# Substitutions in a nanobody against an SDR family oxidoreductase

The target is an SDR family NAD(P)-dependent oxidoreductase from Actinomycetes.

Target sequence, possibly a single domain: MSRTYLITGAASGIGKATATRLKAQGHTVIGADLGDADIVTDLATPEGRAHLVQRAGELSGGRLDAVIAGAGLAGFEPRA

Starting nanobody, numbered sequentially like the target: QVQLQESGGGLVQAGGSLRLSCAASGHTFSLDAVGWFRQAPGKEREFVGAIYLSDGYTSYADSVKDRFTISRDNAKNTVYLEMNNLKPEDTAVYYCAAQGKRGTRIRREEKYDYWGQGTQVTVSS

The predicted pose of the binder on its target:
Amino acid sequence: MSRTYLITGAASGIGKATATRLKAQGHTVIGADLGDADIVTDLATPEGRAHLVQRAGELSGGRLDAVIAGAGLAGFEPRA
Amino acid sequence: QVQLQESGGGLVQAGGSLRLSCAASGHTFSLDAVGWFRQAPGKEREFVGAIYLSDGYTSYADSVKDRFTISRDNAKNTVYLEMNNLKPEDTAVYYCAAQGKRGTRIRREEKYDYWGQGTQVTVSS
């Protein structure tokens, strides 16, 4: 069954590769990035994060199966 | 079903300012975004900046960030490009363009459904 993914950091690196792989598997991918992506936004700012939420909702029709943090959040790791 | 008309181009000295207008008519309620593109002689058309019409969020090319500002007047169905501290390399024909519903990839010119005729901006040194 096709799923809908939101991938941040989608214009380069691991995020771009992940988006390409998921699309090849028949999934819908919504990319977000400061550069060329489905949603162009600066996630370093509150305004950019708010824009991401609103635009992802509009493009997905309110149905999102997963969110994948690409290069922009690659360093985030909860300490156990 | 949407017509776009740019205005406000002209000749200006380096360091000067201009404001371009993009007036939209027709079924403008169906638009998701307005973008500005420019084409210098002998070069490919390039993205300048865009505004998402639902929330007013703006994005700019690095080369014009902090010098250019996009704004809108919804009552007039008009988007503006305010250009400050102009440089000779800003010389180009400037186009406004619009995406219809569920537009994506606002930096890509091929994703824009409607285009104006362009207005010349010439920055002399």

All structures and outcomes here are computed predictions, untested by experiment.

## Round 1: Glutamate in place of Asp32, leucine in place of Ser54

The binder takes glutamate at 32 in CDR1 and leucine at 54 in CDR2, a pair expected to make little difference. The longer acid keeps the salt bridge to target Arg55, while leucine trades serine's hydrogen bond to target Gln54 for packing. Binder Tyr52 also loses its hydrogen bond to the target's Val40 backbone. The starting design remains the current lead.

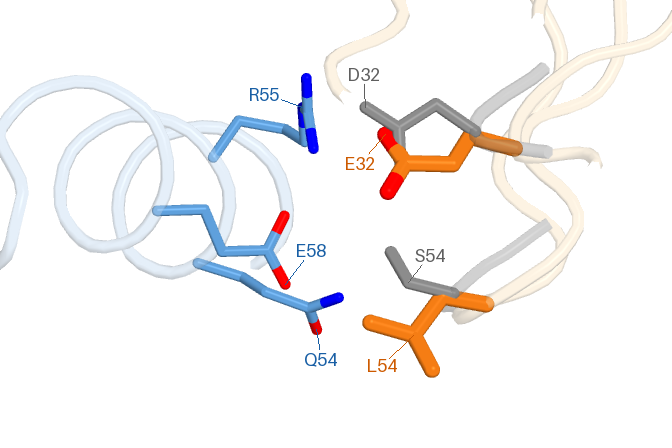
Glutamate in place of Asp32 and leucine in place of Ser54, with old side chains gray, new ones orange, and target Gln54, Arg55 and Glu58 blue. Here and below, any dashes link polar atoms that lie close in one sampled model; the text goes by what most predictions agree on, which may be fewer bonds.

## Round 2: Glutamate in place of Ser59, serine in place of Arg102

No appreciable change is expected from glutamate at 59 in CDR2 with serine at 102 in CDR3. Where Ser59 only grazes target Val40, glutamate rests against it and hydrogen-bonds to the target's Asp42 backbone. Ser102, like arginine, hardly reaches target Arg55 and Leu59. Neither substitution is kept.

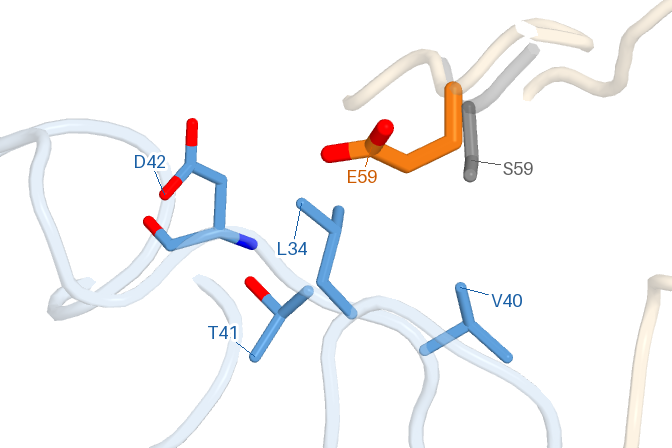
Glutamate in place of Ser59, beside target Val40 and Asp42.

## Round 3: Lysine in place of Arg108

Lysine at 108 in CDR3 is expected to be neutral. It preserves the positive charge, along with the packing and salt bridge to target Asp36. Nearby, binder Arg105 loses both a salt bridge to target Asp38 and a close approach to the like-charged target Lys23, effects that may cancel. Arg108 stays.

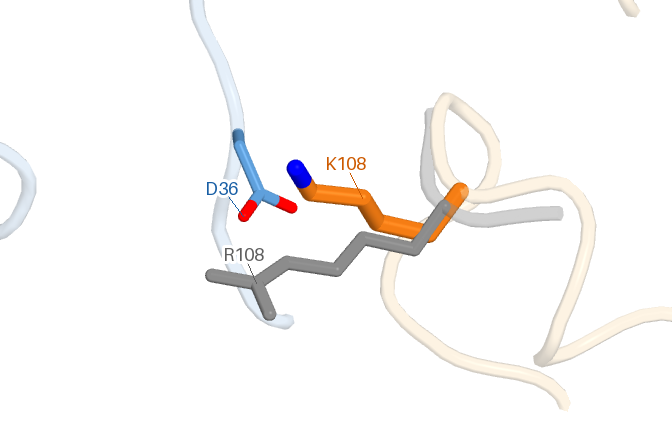
Lysine in place of Arg108, with target Asp36.

## Round 4: Asparagine in place of Arg105

Asparagine at 105 in CDR3 is expected to help. Arginine forms salt bridges with target Asp36 and Asp38 but sits near the positive target Lys23. Asparagine instead hydrogen-bonds to and packs against Asp36, keeping the backbone hydrogen bonds to target Ala37 and Asp38. A compact, neutral side chain may suit this patch of mixed charge better. Although binder Tyr52 loses its bond to the target's Val40 backbone, this variant becomes the current lead.

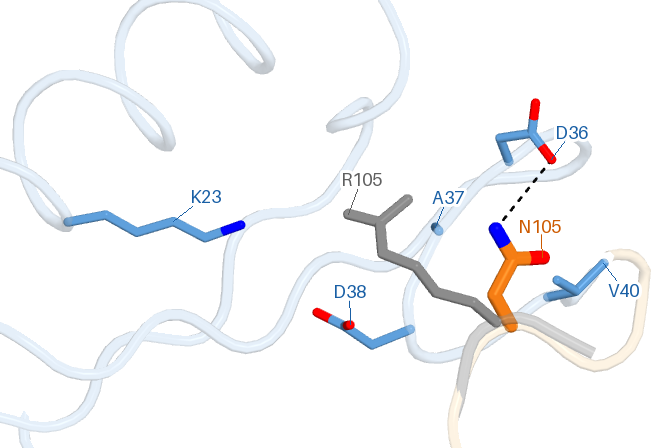
Asparagine in place of Arg105, among target Lys23, Asp36, Ala37 and Asp38.

## Round 5: Asparagine in place of Asp55, arginine in place of Gly103

Together, asparagine at 55 in CDR2 and arginine at 103 in CDR3 are expected to help. Asn55 retains the hydrogen bond to target His51 and adds one to target Gln54, plausibly because an amide can donate as well as accept. Position 103 bonds to target Arg55 through its backbone, as before. Binder Asn105 loses its packing against target Asp36 and its backbone pairing with target Ala37. Both substitutions are carried forward, though neither can be credited alone.

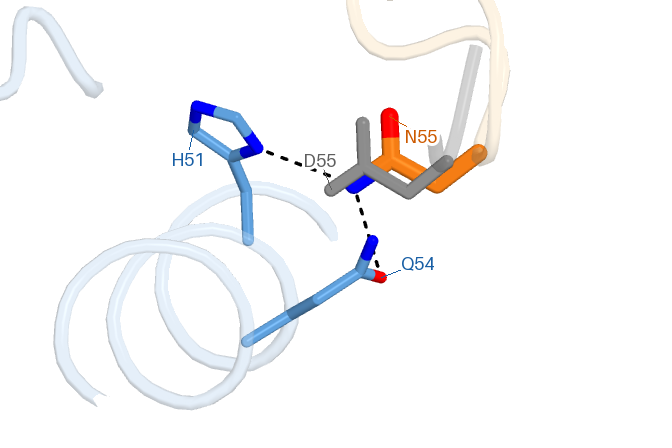
Asparagine in place of Asp55, with target His51 and Gln54.

## Round 6: Arginine in place of Ser59

Placing arginine at 59 is expected to hurt. It lies against target Val40, which serine only brushes, so the contacts do not explain the setback. Glutamate also reaches Val40 without evident benefit in round 2. Serine is retained.

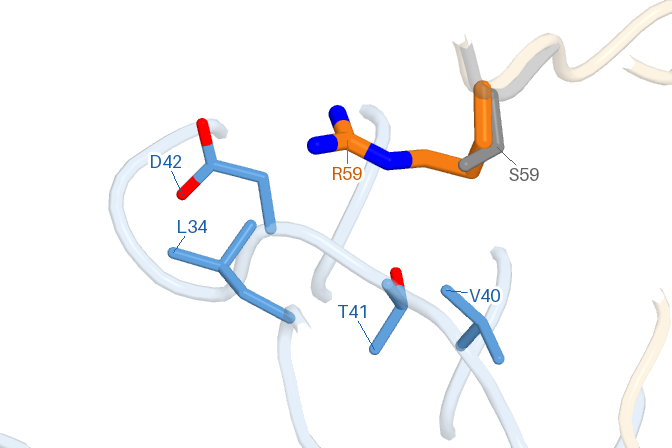
Arginine in place of Ser59, near target Val40 and Asp42.

## Round 7: Serine in place of Phe29

Serine at 29 in CDR1 is expected to hurt. Neither residue makes lasting contact with the target. Phenylalanine here often packs into a nanobody's own fold, so its removal may loosen the loop that carries binder Asp32. The current lead keeps Phe29.

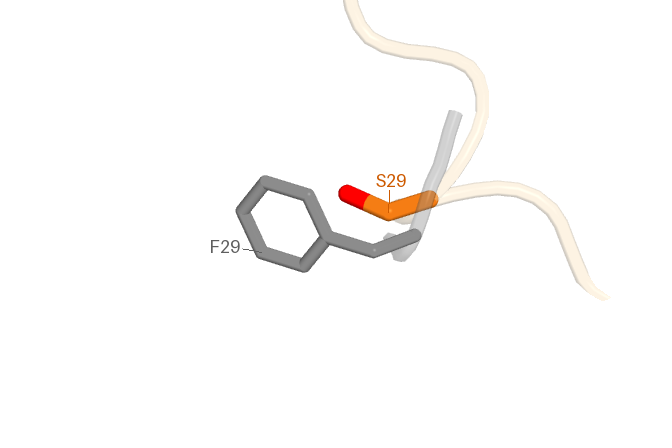
Serine in place of Phe29, with no target residue near enough to show.

## Round 8: Serine in place of Tyr57, leucine in place of Thr104

Combining serine at 57 in CDR2 with leucine at 104 in CDR3 is expected to hurt badly. In the current lead, Tyr57 nestles against target Thr41, Glu47, Gly48 and His51, and hydrogen-bonds to Thr41 and the target's Asp42 backbone. Thr104 lies against target Asp38 and Leu59. The variant cannot be placed reliably on the target, and this round cannot apportion the blame. Both substitutions are dropped.

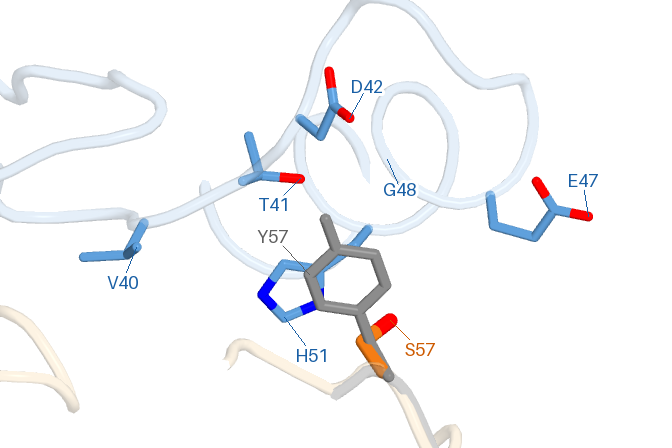
Serine in place of Tyr57, overlaid on the current lead's pose near target Thr41, Glu47 and His51.

## Round 9: Leucine in place of Arg102, asparagine in place of Arg107

Leucine at 102 and asparagine at 107, both in CDR3, are expected to help. Arg102 only skims the target helix, whereas leucine settles against its Glu58 and Leu59, probably finding nonpolar surface there. Position 107 exchanges packing against target Val40 for packing and a hydrogen bond with target Asp36. Either change could supply the gain, and both enter the current lead.

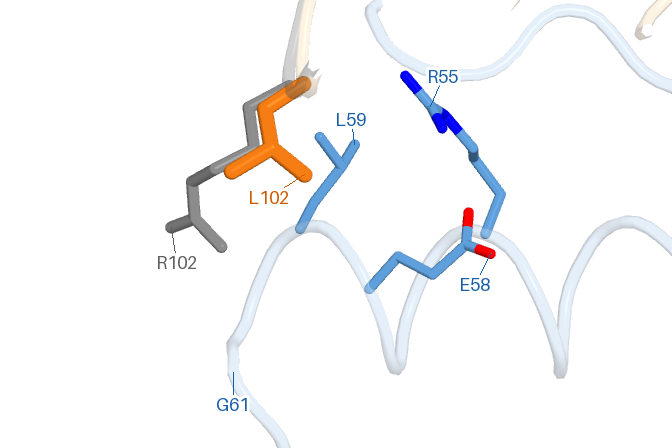
Leucine in place of Arg102, alongside target Arg55, Glu58 and Leu59.

## Round 10: Threonine in place of Leu102

Threonine at 102 is expected to hurt greatly. Shorter and more polar, it loses leucine's packing against target Glu58 and Leu59 and finds no stable replacement. Binder Asp32 also ends up near the like-charged Glu58. This single substitution suggests that the current lead depends on leucine's reach and hydrophobicity, and Leu102 stays.

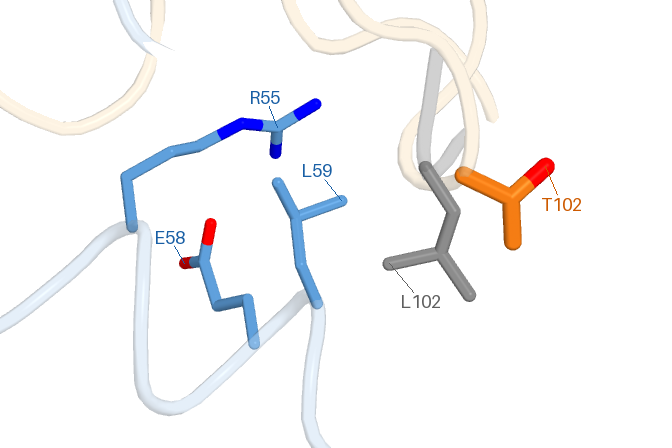
Threonine in place of Leu102, with target Arg55, Glu58 and Leu59.

## Round 11: Alanine in place of both Ser54 and Tyr57

Alanines at these CDR2 positions are expected to hurt severely. A methyl group can supply neither serine's hydrogen bond to target Gln54 nor tyrosine's broad contact around target Thr41 and His51. No dependable binding arrangement is predicted, and the pair is discarded with its separate effects unresolved.

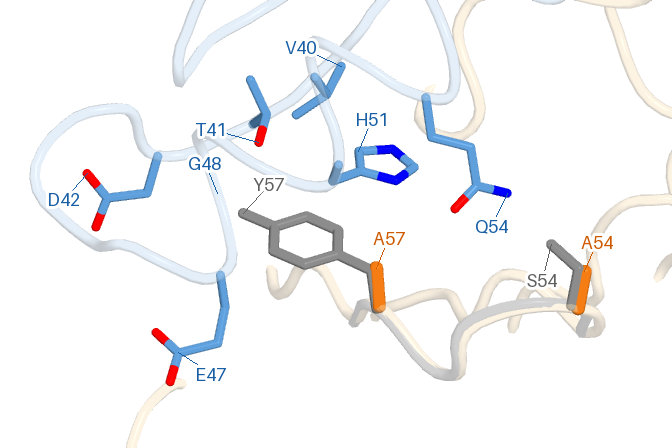
Alanine in place of Ser54 and Tyr57, superimposed on the current lead's pose by target Thr41, His51 and Gln54.

## Round 12: Serine in place of Tyr57

On its own, serine at 57 is expected to hurt badly. It has a hydroxyl but lacks the ring that spans target Thr41, Glu47, Gly48 and His51, and the binder again has no convincing placement. Losing Tyr57 is therefore enough to account for round 8, leaving the effect of Leu104 unknown. The current lead stands.

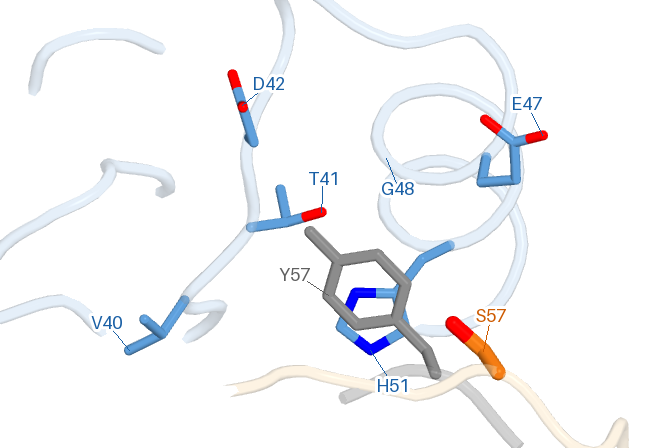
Serine in place of Tyr57, with target Thr41, Asp42, Glu47 and His51.

## Round 13: Tyrosine in place of Asn107, histidine in place of Arg108

Tyrosine at 107 with histidine at 108 is expected to hurt. Tyrosine spreads over target Gly35, Asp36 and Val40 and bonds to the target's Leu34 backbone, but gives up asparagine's hydrogen bond to Asp36. Histidine replaces the salt bridge to Asp36 with a hydrogen bond and packing. Poorer pairing with this acid may outweigh the wider contact. Neither is adopted.

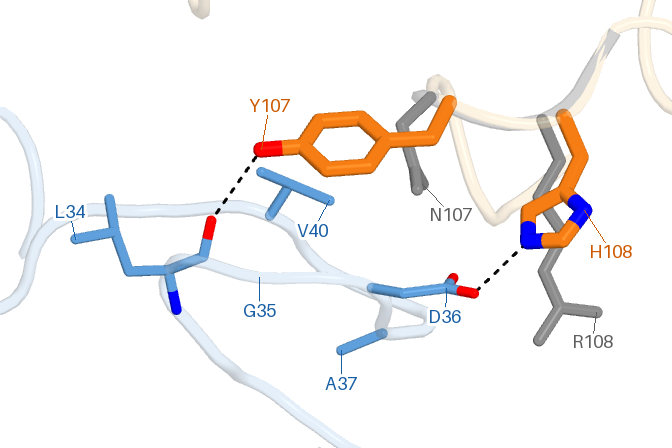
Tyrosine in place of Asn107 and histidine in place of Arg108, near target Leu34, Gly35, Asp36 and Val40.

## Round 14: Tyrosine in place of Arg103, histidine in place of Asn107

Giving CDR3 tyrosine at 103 and histidine at 107 is expected to hurt greatly. In the current lead, the Arg103 backbone bonds to target Arg55 and Asn107 bonds to target Asp36. The variant's placement is too uncertain for contacts to reveal the cause, and it is set aside.

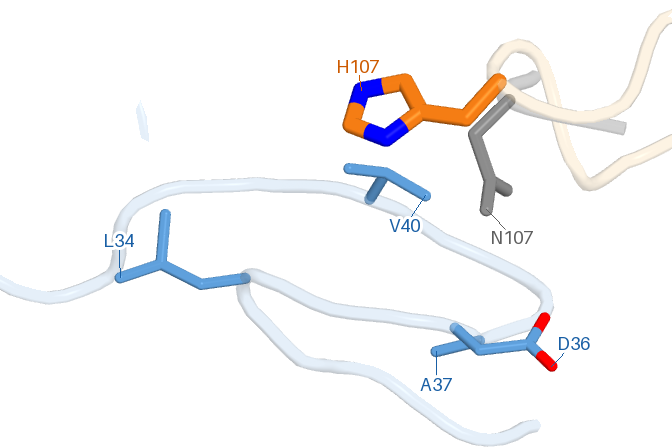
Histidine in place of Asn107, near target Leu34, Asp36 and Val40.

## Round 15: Arginine in place of Tyr57

Arginine at 57 is expected to hurt severely, leaving no trustworthy model of the complex. Although long and potentially able to pair with target Glu47, it apparently cannot reproduce the fit of a rigid aromatic ring against target Thr41, Gly48 and His51. Tyr57 remains.

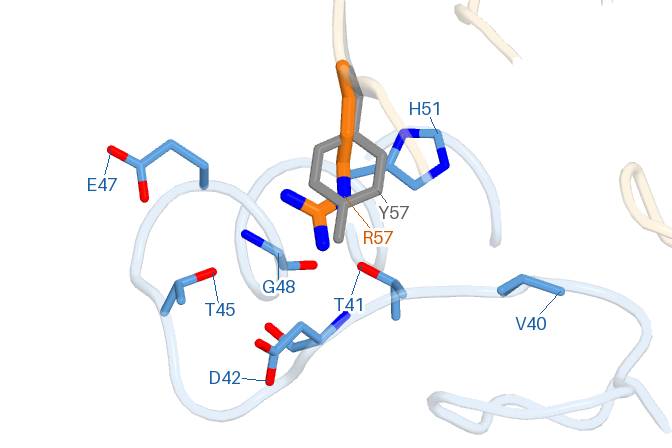
Arginine in place of Tyr57, laid over the current lead's pose beside target Thr41, Glu47, Gly48 and His51.

## Round 16: Histidine in place of Tyr52

Histidine at 52 in CDR2 is expected to neither help nor hurt. Tyrosine leans on target His51 and Arg55. The smaller ring keeps the His51 packing and adds a hydrogen bond there but loses Arg55, perhaps an even trade. The current lead is unchanged.

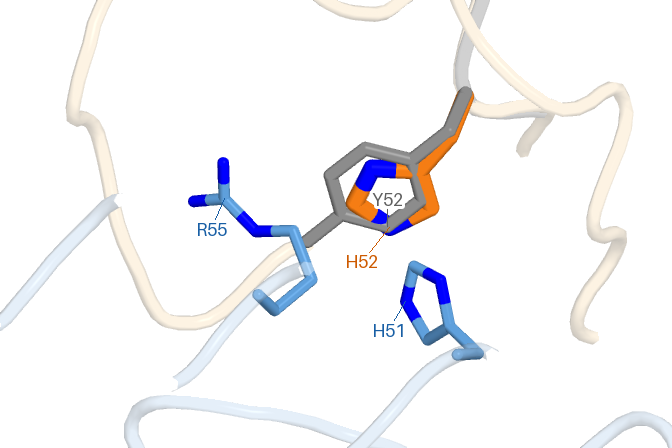
Histidine in place of Tyr52, with target His51 and Arg55.

## The resulting design

The best design is that of round 9, with Asn55, Leu102, Arg103, Asn105 and Asn107. Together, these substitutions are expected to help greatly relative to the start, though confidence in the modelled interface is moderate.

Final sequence: QVQLQESGGGLVQAGGSLRLSCAASGHTFSLDAVGWFRQAPGKEREFVGAIYLSNGYTSYADSVKDRFTISRDNAKNTVYLEMNNLKPEDTAVYYCAAQGKLRTNINREEKYDYWGQGTQVTVSS

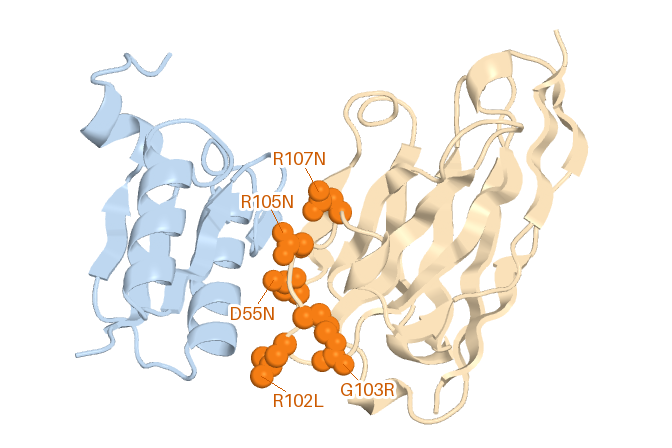
The final complex, with the target pale blue, the binder pale orange and substituted side chains as orange spheres.

## What the target wants from a binder

The predictions most clearly favor tyrosine at binder position 57, against target Thr41, Glu47, Gly48 and His51, and hydrophobic leucine at 102, against target Glu58 and Leu59.

Around target Asp36, they favor neutral amides at binder positions 105 and 107 and a positive charge at 108. Along the target helix, the preferred design pairs an acid at binder position 32 with target Arg55, and an amide at binder position 55 with target His51 and Gln54. Support for binder Asn55, Arg103 and Asn107 comes only from paired substitutions.

The predictions disfavor small or positively charged replacements for binder Tyr57, threonine at 102, arginine at 59 and serine at 29, even though that last position makes no steady target contact. Aromatic rings at 107 also fare poorly in the combinations tried.